# Fitting a nanobody to signal peptidase I

How does a binder grip a surface where acidic, basic and aromatic side chains lie close together? Burying a charge costs it the water around it, and nonpolar groups need a close fit to be useful. This site on signal peptidase I from Actinomycetes poses both problems, with glutamates, arginines, phenylalanines and a tryptophan spread over strands and loops.

The structures here are models, so every effect on binding is a prediction and none is a measurement.

Target sequence: MSGNIYVGNAGKDAPLDSGWLLGHFKAADDPRHTDAVEVKWGIHPQGDERLEWVRGDERTALLVLVSGRFRMEFPERSVLLEKQGDYVVWGPGVDHSWFAEEESVLVTVRWPSVSGYAVARE

Starting nanobody: QVQLVESGGGLVQAGGSLRLSCAASGYVSIILRIGWYRQAPGKERELVAGIITERDTPYYADSVKGRFTISRDNAKNTVYLQMNSLKPEDTAVYYCAAKDKIDASIIYWGQGTQVTVSS

Folding the sequences together gives this model.
């Protein structure tokens, strides 16, 4: 079962699983299950934002603009992604947020993908 | 560094109109974007409309598109929200908010103004 080829479309698949295409949160027998990395296809309407910052995240992340105009926000700087393929990488512990200046589509890759990172916030 | 004061809230019948104002003072040149959020009892605060100041670009939540218009008077450092065709579901406390361009973790909030739409 593991090692089977999965063929899909991110626009169709991602809405079914809150944006997620790959990671530890897939069923154990799903070809898309892995602890190595998690991948999200993010669809953001214009004006979409994260009001509450991500703090203390110990993962490394890559965020790539597929389409739109998307601003990554960091305490010391702001990074505007405005051309297809524009990307940003940040390491462990870098606090961040974001804002979609236009309707935007992004690929986010974070590692590692381990169950401890998915602990529900209370 | 930035202070925001809302005005113009009140009680209005469904189908009516209201205009909210948000006067900004202090270091207004540090505002990256400014706009309106609302919060109804028992619900999370949600975007209504905003303006990206560098481009003077308005943006709107889907629920208010075509009914609400945001505008800015730079001479008065004031942002306006014209709310037309009001519905009972628009009832909420409306907050003006501004995002700091120098320290993006900082959001300046107004105290809020109540809008009540009666059926």

Residues are numbered sequentially along each chain, without an antibody numbering scheme. Each mutant carries one swap in the nanobody and is compared with the parent, the best design up to that point.

## 1. Threonine 57 to valine

What happens when threonine 57, in CDR2, trades its hydroxyl for the methyl of valine?

Result: Predicted affinity increases, and Val57 is carried forward. Both side chains only graze the target's Gln46, so the contacts do not explain the gain.

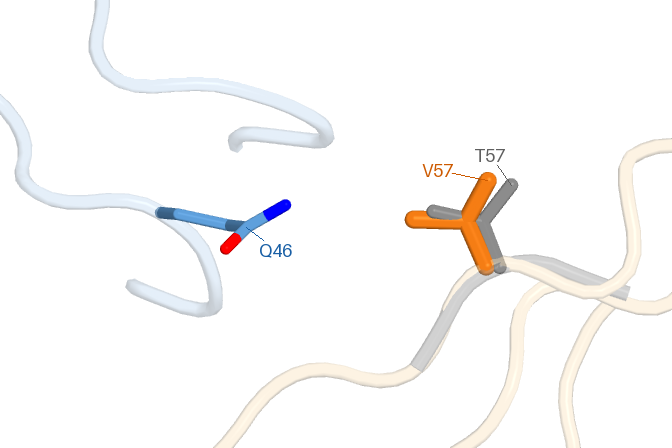
Threonine 57 to valine near the target's Gln46, with the old side chain gray, the new one orange and target residues blue. Here and below, any dashes link polar atoms that lie close in one sampled model; the text counts only contacts that most of the models share.

## 2. Alanine 104 to leucine

How does CDR3 respond to the larger leucine in place of alanine 104?

Result: The mutant is more likely to bind, by the model, and becomes the parent. Alanine rests against the target's Trp53 and Glu73. Leucine keeps those contacts, reaches Arg77 and Ser78, and its backbone forms a hydrogen bond with the backbone of Pro75. The larger side chain probably fills space that alanine leaves open.

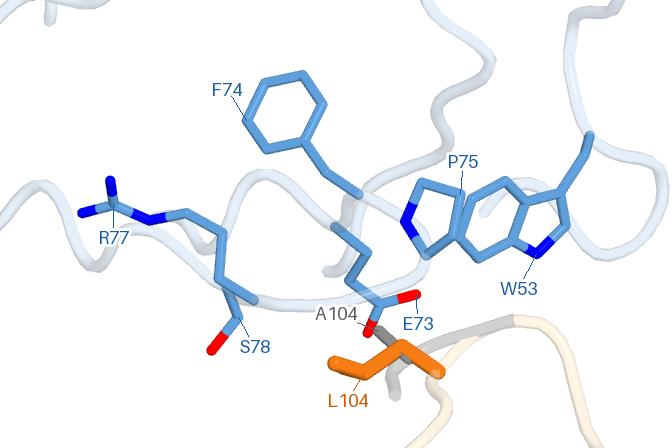
Alanine 104 to leucine among the target's Trp53, Glu73, Phe74, Pro75, Arg77 and Ser78.

## 3. Arginine 55 to serine

The binder's arginine 55 belongs to CDR2. What follows if it becomes a small, neutral serine?

Result: Predicted affinity decreases, and the parent stays. Arginine lies against the target's Arg69, despite their like charges, and forms a salt bridge with Glu101. Serine makes no lasting contact with the target. Any relief from repulsion seems to be outweighed by the lost bridge and packing.

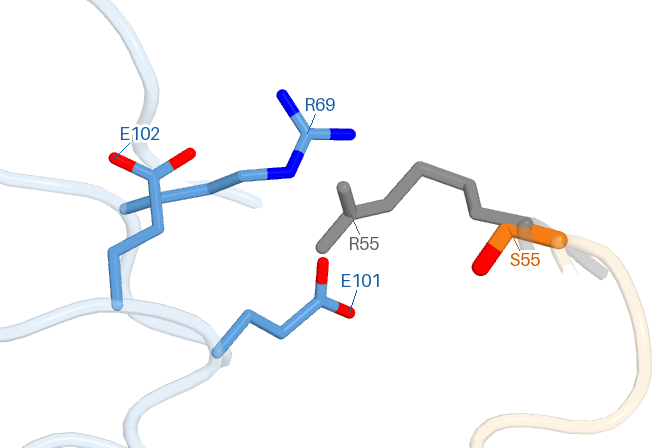
Arginine 55 to serine near the target's Arg69, Glu101 and Glu102.

## 4. Arginine 33 to glutamate

What does reversing a charge in CDR1, arginine 33 to glutamate, do?

Result: By the model, this mutant is far less likely to bind. The parent's arginine forms salt bridges with the target's Glu49 and Glu73 and leans on Phe99. With glutamate, no reliable bound arrangement emerges. Losing the cation that pairs with those acids is the likely cause, and a negative charge would add repulsion.

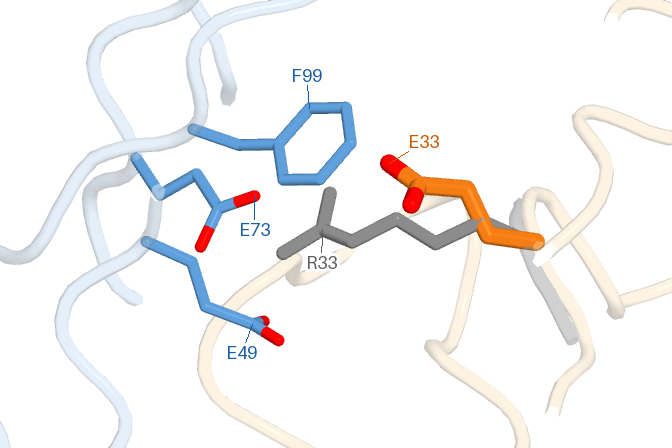
Arginine 33 to glutamate, laid onto the parent's pose, with the target's Glu49, Glu73 and Phe99.

## 5. Tyrosine 59 to phenylalanine

Changing tyrosine 59 to phenylalanine keeps a CDR2 ring and removes its hydroxyl. What is the effect?

Result: The swap lowers predicted affinity and is dropped. Either ring sits against the target's Gln46, Gly47 and Phe99. The hydroxyl appears to matter, but these unchanged contacts do not show why.

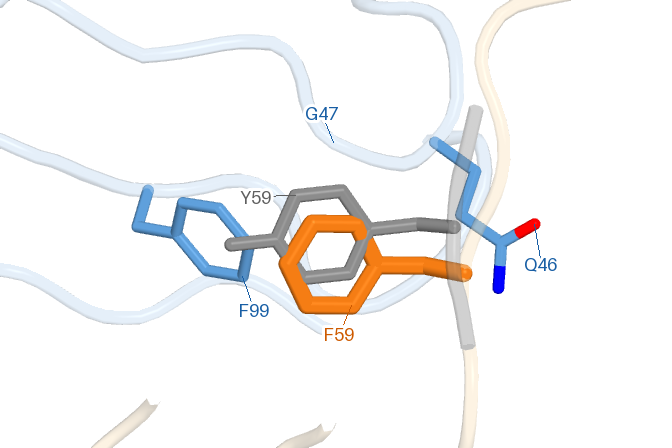
Tyrosine 59 to phenylalanine beside the target's Gln46, Gly47 and Phe99.

## 6. Lysine 99 to histidine

How does the design fare with histidine in place of lysine 99 in CDR3?

Result: Predicted affinity decreases sharply. The binder's Lys99 forms a salt bridge with the target's Glu73, whereas the mutant cannot be placed on the target with confidence. Histidine is shorter and mostly uncharged at neutral pH, so it probably cannot sustain that pairing.

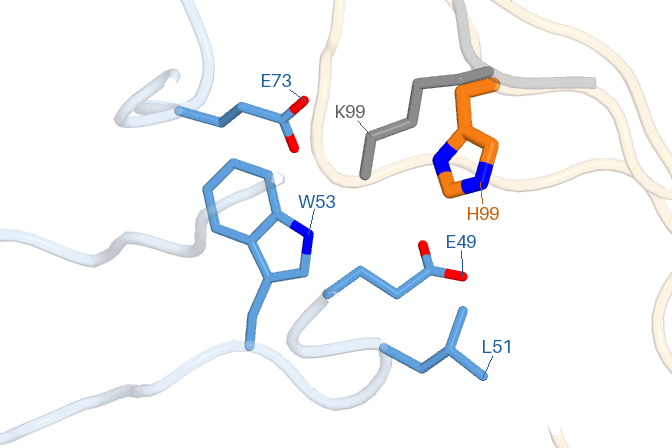
Lysine 99 to histidine near the target's Glu49, Leu51, Trp53 and Glu73.

## 7. Arginine 55 to lysine

What if the binder's arginine 55 becomes lysine, another positive residue?

Result: Binding becomes less likely, by the model. Like serine, lysine holds no steady contact, giving up both the bridge to the target's Glu101 and the packing with Arg69. Charge alone seems insufficient. Arginine's longer reach and flat guanidinium group, which can stack against another arginine, may be what suits this spot.

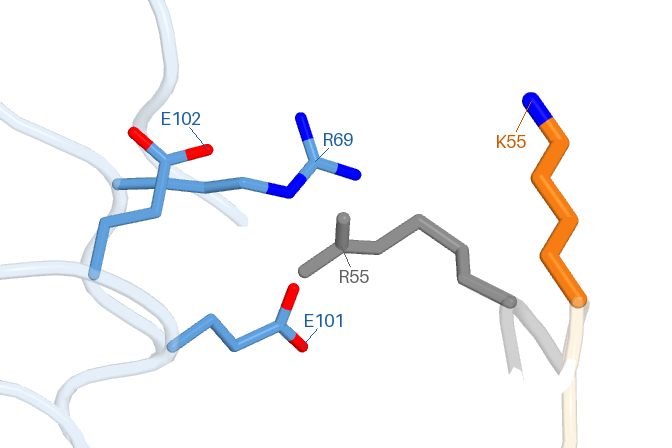
Arginine 55 to lysine near the target's Arg69, Glu101 and Glu102.

## 8. Leucine 104 to asparagine

Asparagine is close to leucine in shape, but polar. How does it do in place of leucine 104?

Result: Predicted affinity decreases, so leucine remains. Asparagine still touches the target's Trp53 and Glu73, and it makes hydrogen bonds to the backbone of Phe74 and Arg77. However, the packing with Arg77 and Ser78 and the backbone bond to Pro75 disappear. Elsewhere, the binder's Ile52 loses contact with the target's Phe99. The new bonds may not repay the lost packing and the cost of taking an amide out of water.

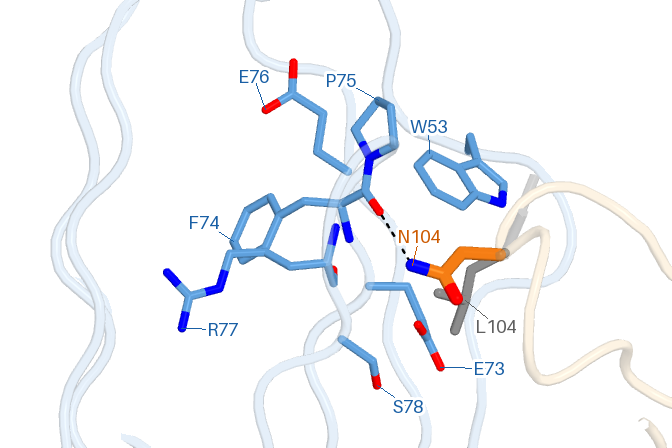
Leucine 104 to asparagine among the target's Trp53, Glu73, Phe74, Pro75, Glu76, Arg77 and Ser78.

## 9. Lysine 99 to tryptophan

What comes of changing the binder's lysine 99 to tryptophan, a large aromatic residue?

Result: The model makes this mutant much less likely to bind. Lysine's salt bridge to the target's Glu73 is no longer possible, and no dependable pose is found. Histidine and tryptophan differ in size but both lack a firm positive charge, which points to the lost bridge as the shared cause.

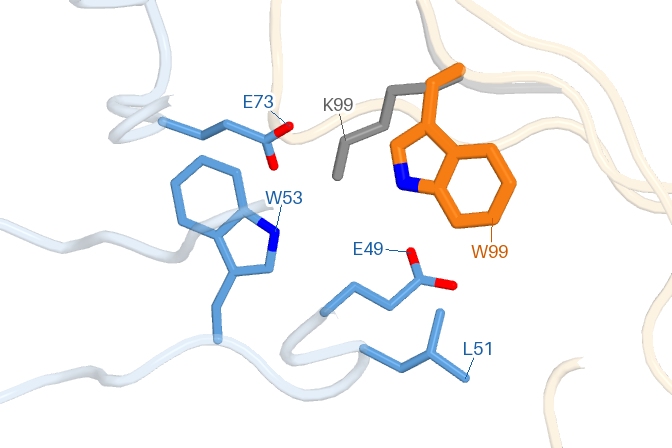
Lysine 99 to tryptophan, laid onto the parent's pose, with the target's Glu49, Leu51, Trp53 and Glu73.

## 10. Serine 105 to aspartate

Changing serine 105 to aspartate puts a negative charge in CDR3. Which way does the prediction move?

Result: Predicted affinity decreases, and the swap is set aside. Serine touches the target's Trp53. Aspartate does too, and adds a salt bridge with the target's Arg55. A new bridge is no guarantee of a gain, perhaps because a carboxylate beside an aromatic ring gives up more hydration than the pairing repays.

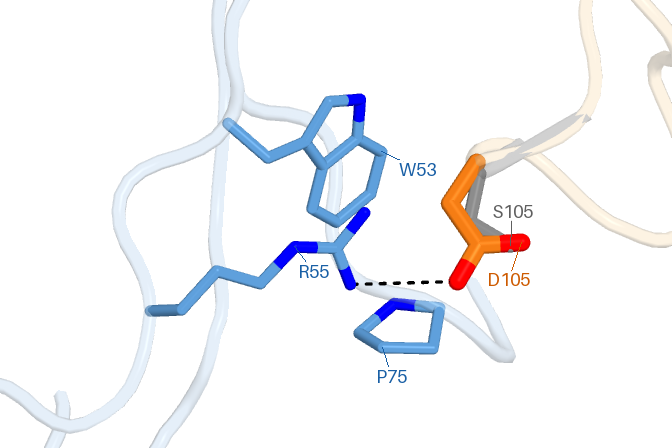
Serine 105 to aspartate beside the target's Trp53, Arg55 and Pro75.

## 11. Leucine 104 to valine

Valine is also nonpolar, but shorter and branched nearer the backbone. What happens when it replaces leucine 104?

Result: This mutant is less likely to bind than the parent, by the model. Valine keeps contact with the target's Trp53, Glu73 and Ser78 but loses Arg77 and the backbone bond to Pro75. Taken with alanine and asparagine, this suggests that the position rewards both leucine's reach and its nonpolar character.

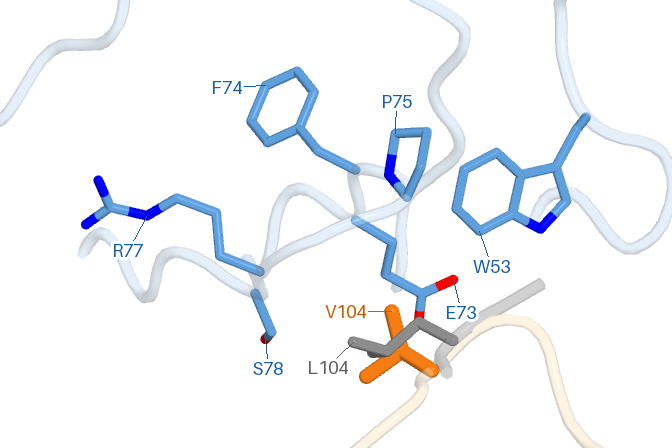
Leucine 104 to valine among the target's Trp53, Glu73, Phe74, Pro75, Arg77 and Ser78.

## 12. Arginine 33 to tyrosine

How does the interface respond when arginine 33 of CDR1 becomes tyrosine, with a ring and a hydroxyl?

Result: Predicted affinity falls steeply. Arginine bridges to the target's Glu49 and Glu73 and touches Phe99, while the mutant has no trustworthy bound pose. Since neutral tyrosine also fares very poorly, repulsion cannot be the whole story at this position. The positive charge itself appears to be needed.

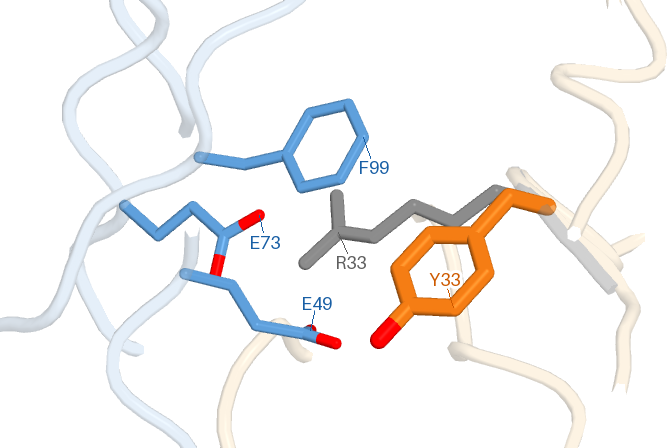
Arginine 33 to tyrosine, laid onto the parent's pose, with the target's Glu49, Glu73 and Phe99.

## 13. Isoleucine 102 to valine

What does trimming one carbon from CDR3, isoleucine 102 to valine, do?

Result: Predicted affinity is essentially unchanged, and the parent is kept. Both residues merely brush the target's Pro75 and Glu76, so the extra carbon probably contributes little.

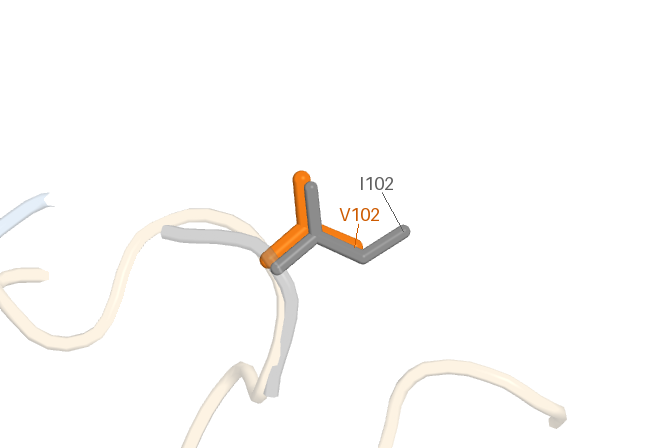
Isoleucine 102 to valine, with no target residue near enough to draw.

## 14. Serine 105 to methionine

Methionine is long, flexible and nonpolar. How does it fare in place of serine 105?

Result: Predicted affinity increases, and this mutant becomes the parent. Serine reaches only the target's Trp53, while methionine also lies against the target's Arg55 and Pro75. Aspartate meets that same arginine through charge and does worse, so this patch seems to prefer broad nonpolar contact.

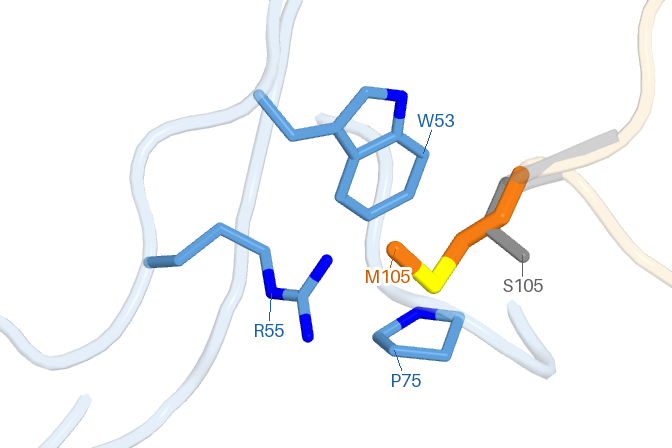
Serine 105 to methionine beside the target's Trp53, Arg55 and Pro75.

## 15. Isoleucine 107 to methionine

What happens when isoleucine 107, further along CDR3, becomes the unbranched methionine?

Result: By the model, the mutant is about as likely to bind as the parent, so isoleucine stays. Isoleucine only skims the target's Leu51, and methionine settles against it. The closer contact brings no clear benefit.

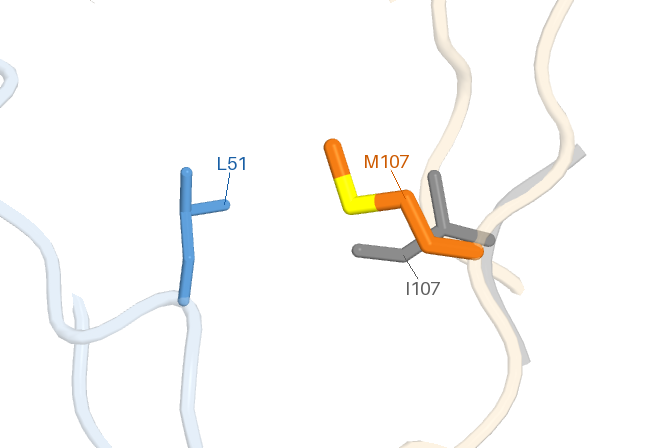
Isoleucine 107 to methionine beside the target's Leu51.

## What the target asks of a binder

The best design combines threonine 57 to valine, alanine 104 to leucine and serine 105 to methionine. It is far more likely to bind than the starting nanobody, by the model, although confidence in its predicted interface is only moderate.

Final nanobody: QVQLVESGGGLVQAGGSLRLSCAASGYVSIILRIGWYRQAPGKERELVAGIITERDVPYYADSVKGRFTISRDNAKNTVYLQMNSLKPEDTAVYYCAAKDKIDLMIIYWGQGTQVTVSS

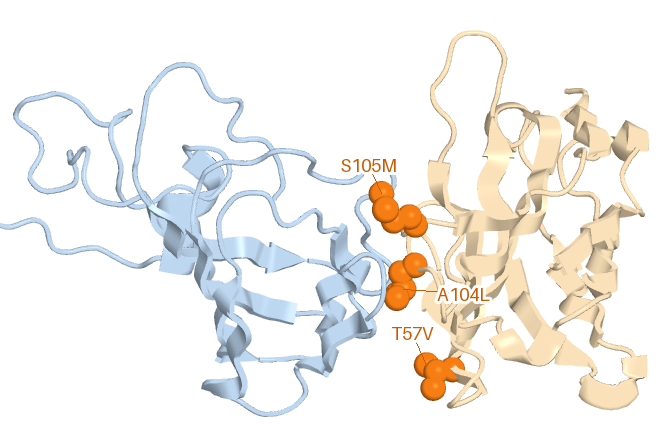
The final complex, with the target pale blue, the binder pale orange and the side chains that differ from the start as orange spheres.

Above all, the predictions favor positive charge facing the target's Glu73, which pairs with the binder's Arg33 and Lys99 in the final model. At binder position 55 they favor arginine, which reaches the target's Glu101 and lies against Arg69.

Around the target's Trp53 and Pro75, they favor long nonpolar side chains, leucine at 104 and methionine at 105. They also prefer tyrosine at 59 and valine at 57, for reasons the contacts leave open. The binder's Leu32, Tyr37, Leu47 and Ile52 contribute contacts but are untested, while the conservative swaps at 102 and 107 make little difference.

The changes to avoid, by these predictions, are removing the charge at 33 or 99, shortening the side chain at 55 or 104, and placing asparagine at 104 or aspartate at 105, even though they offer new hydrogen bonds or a salt bridge.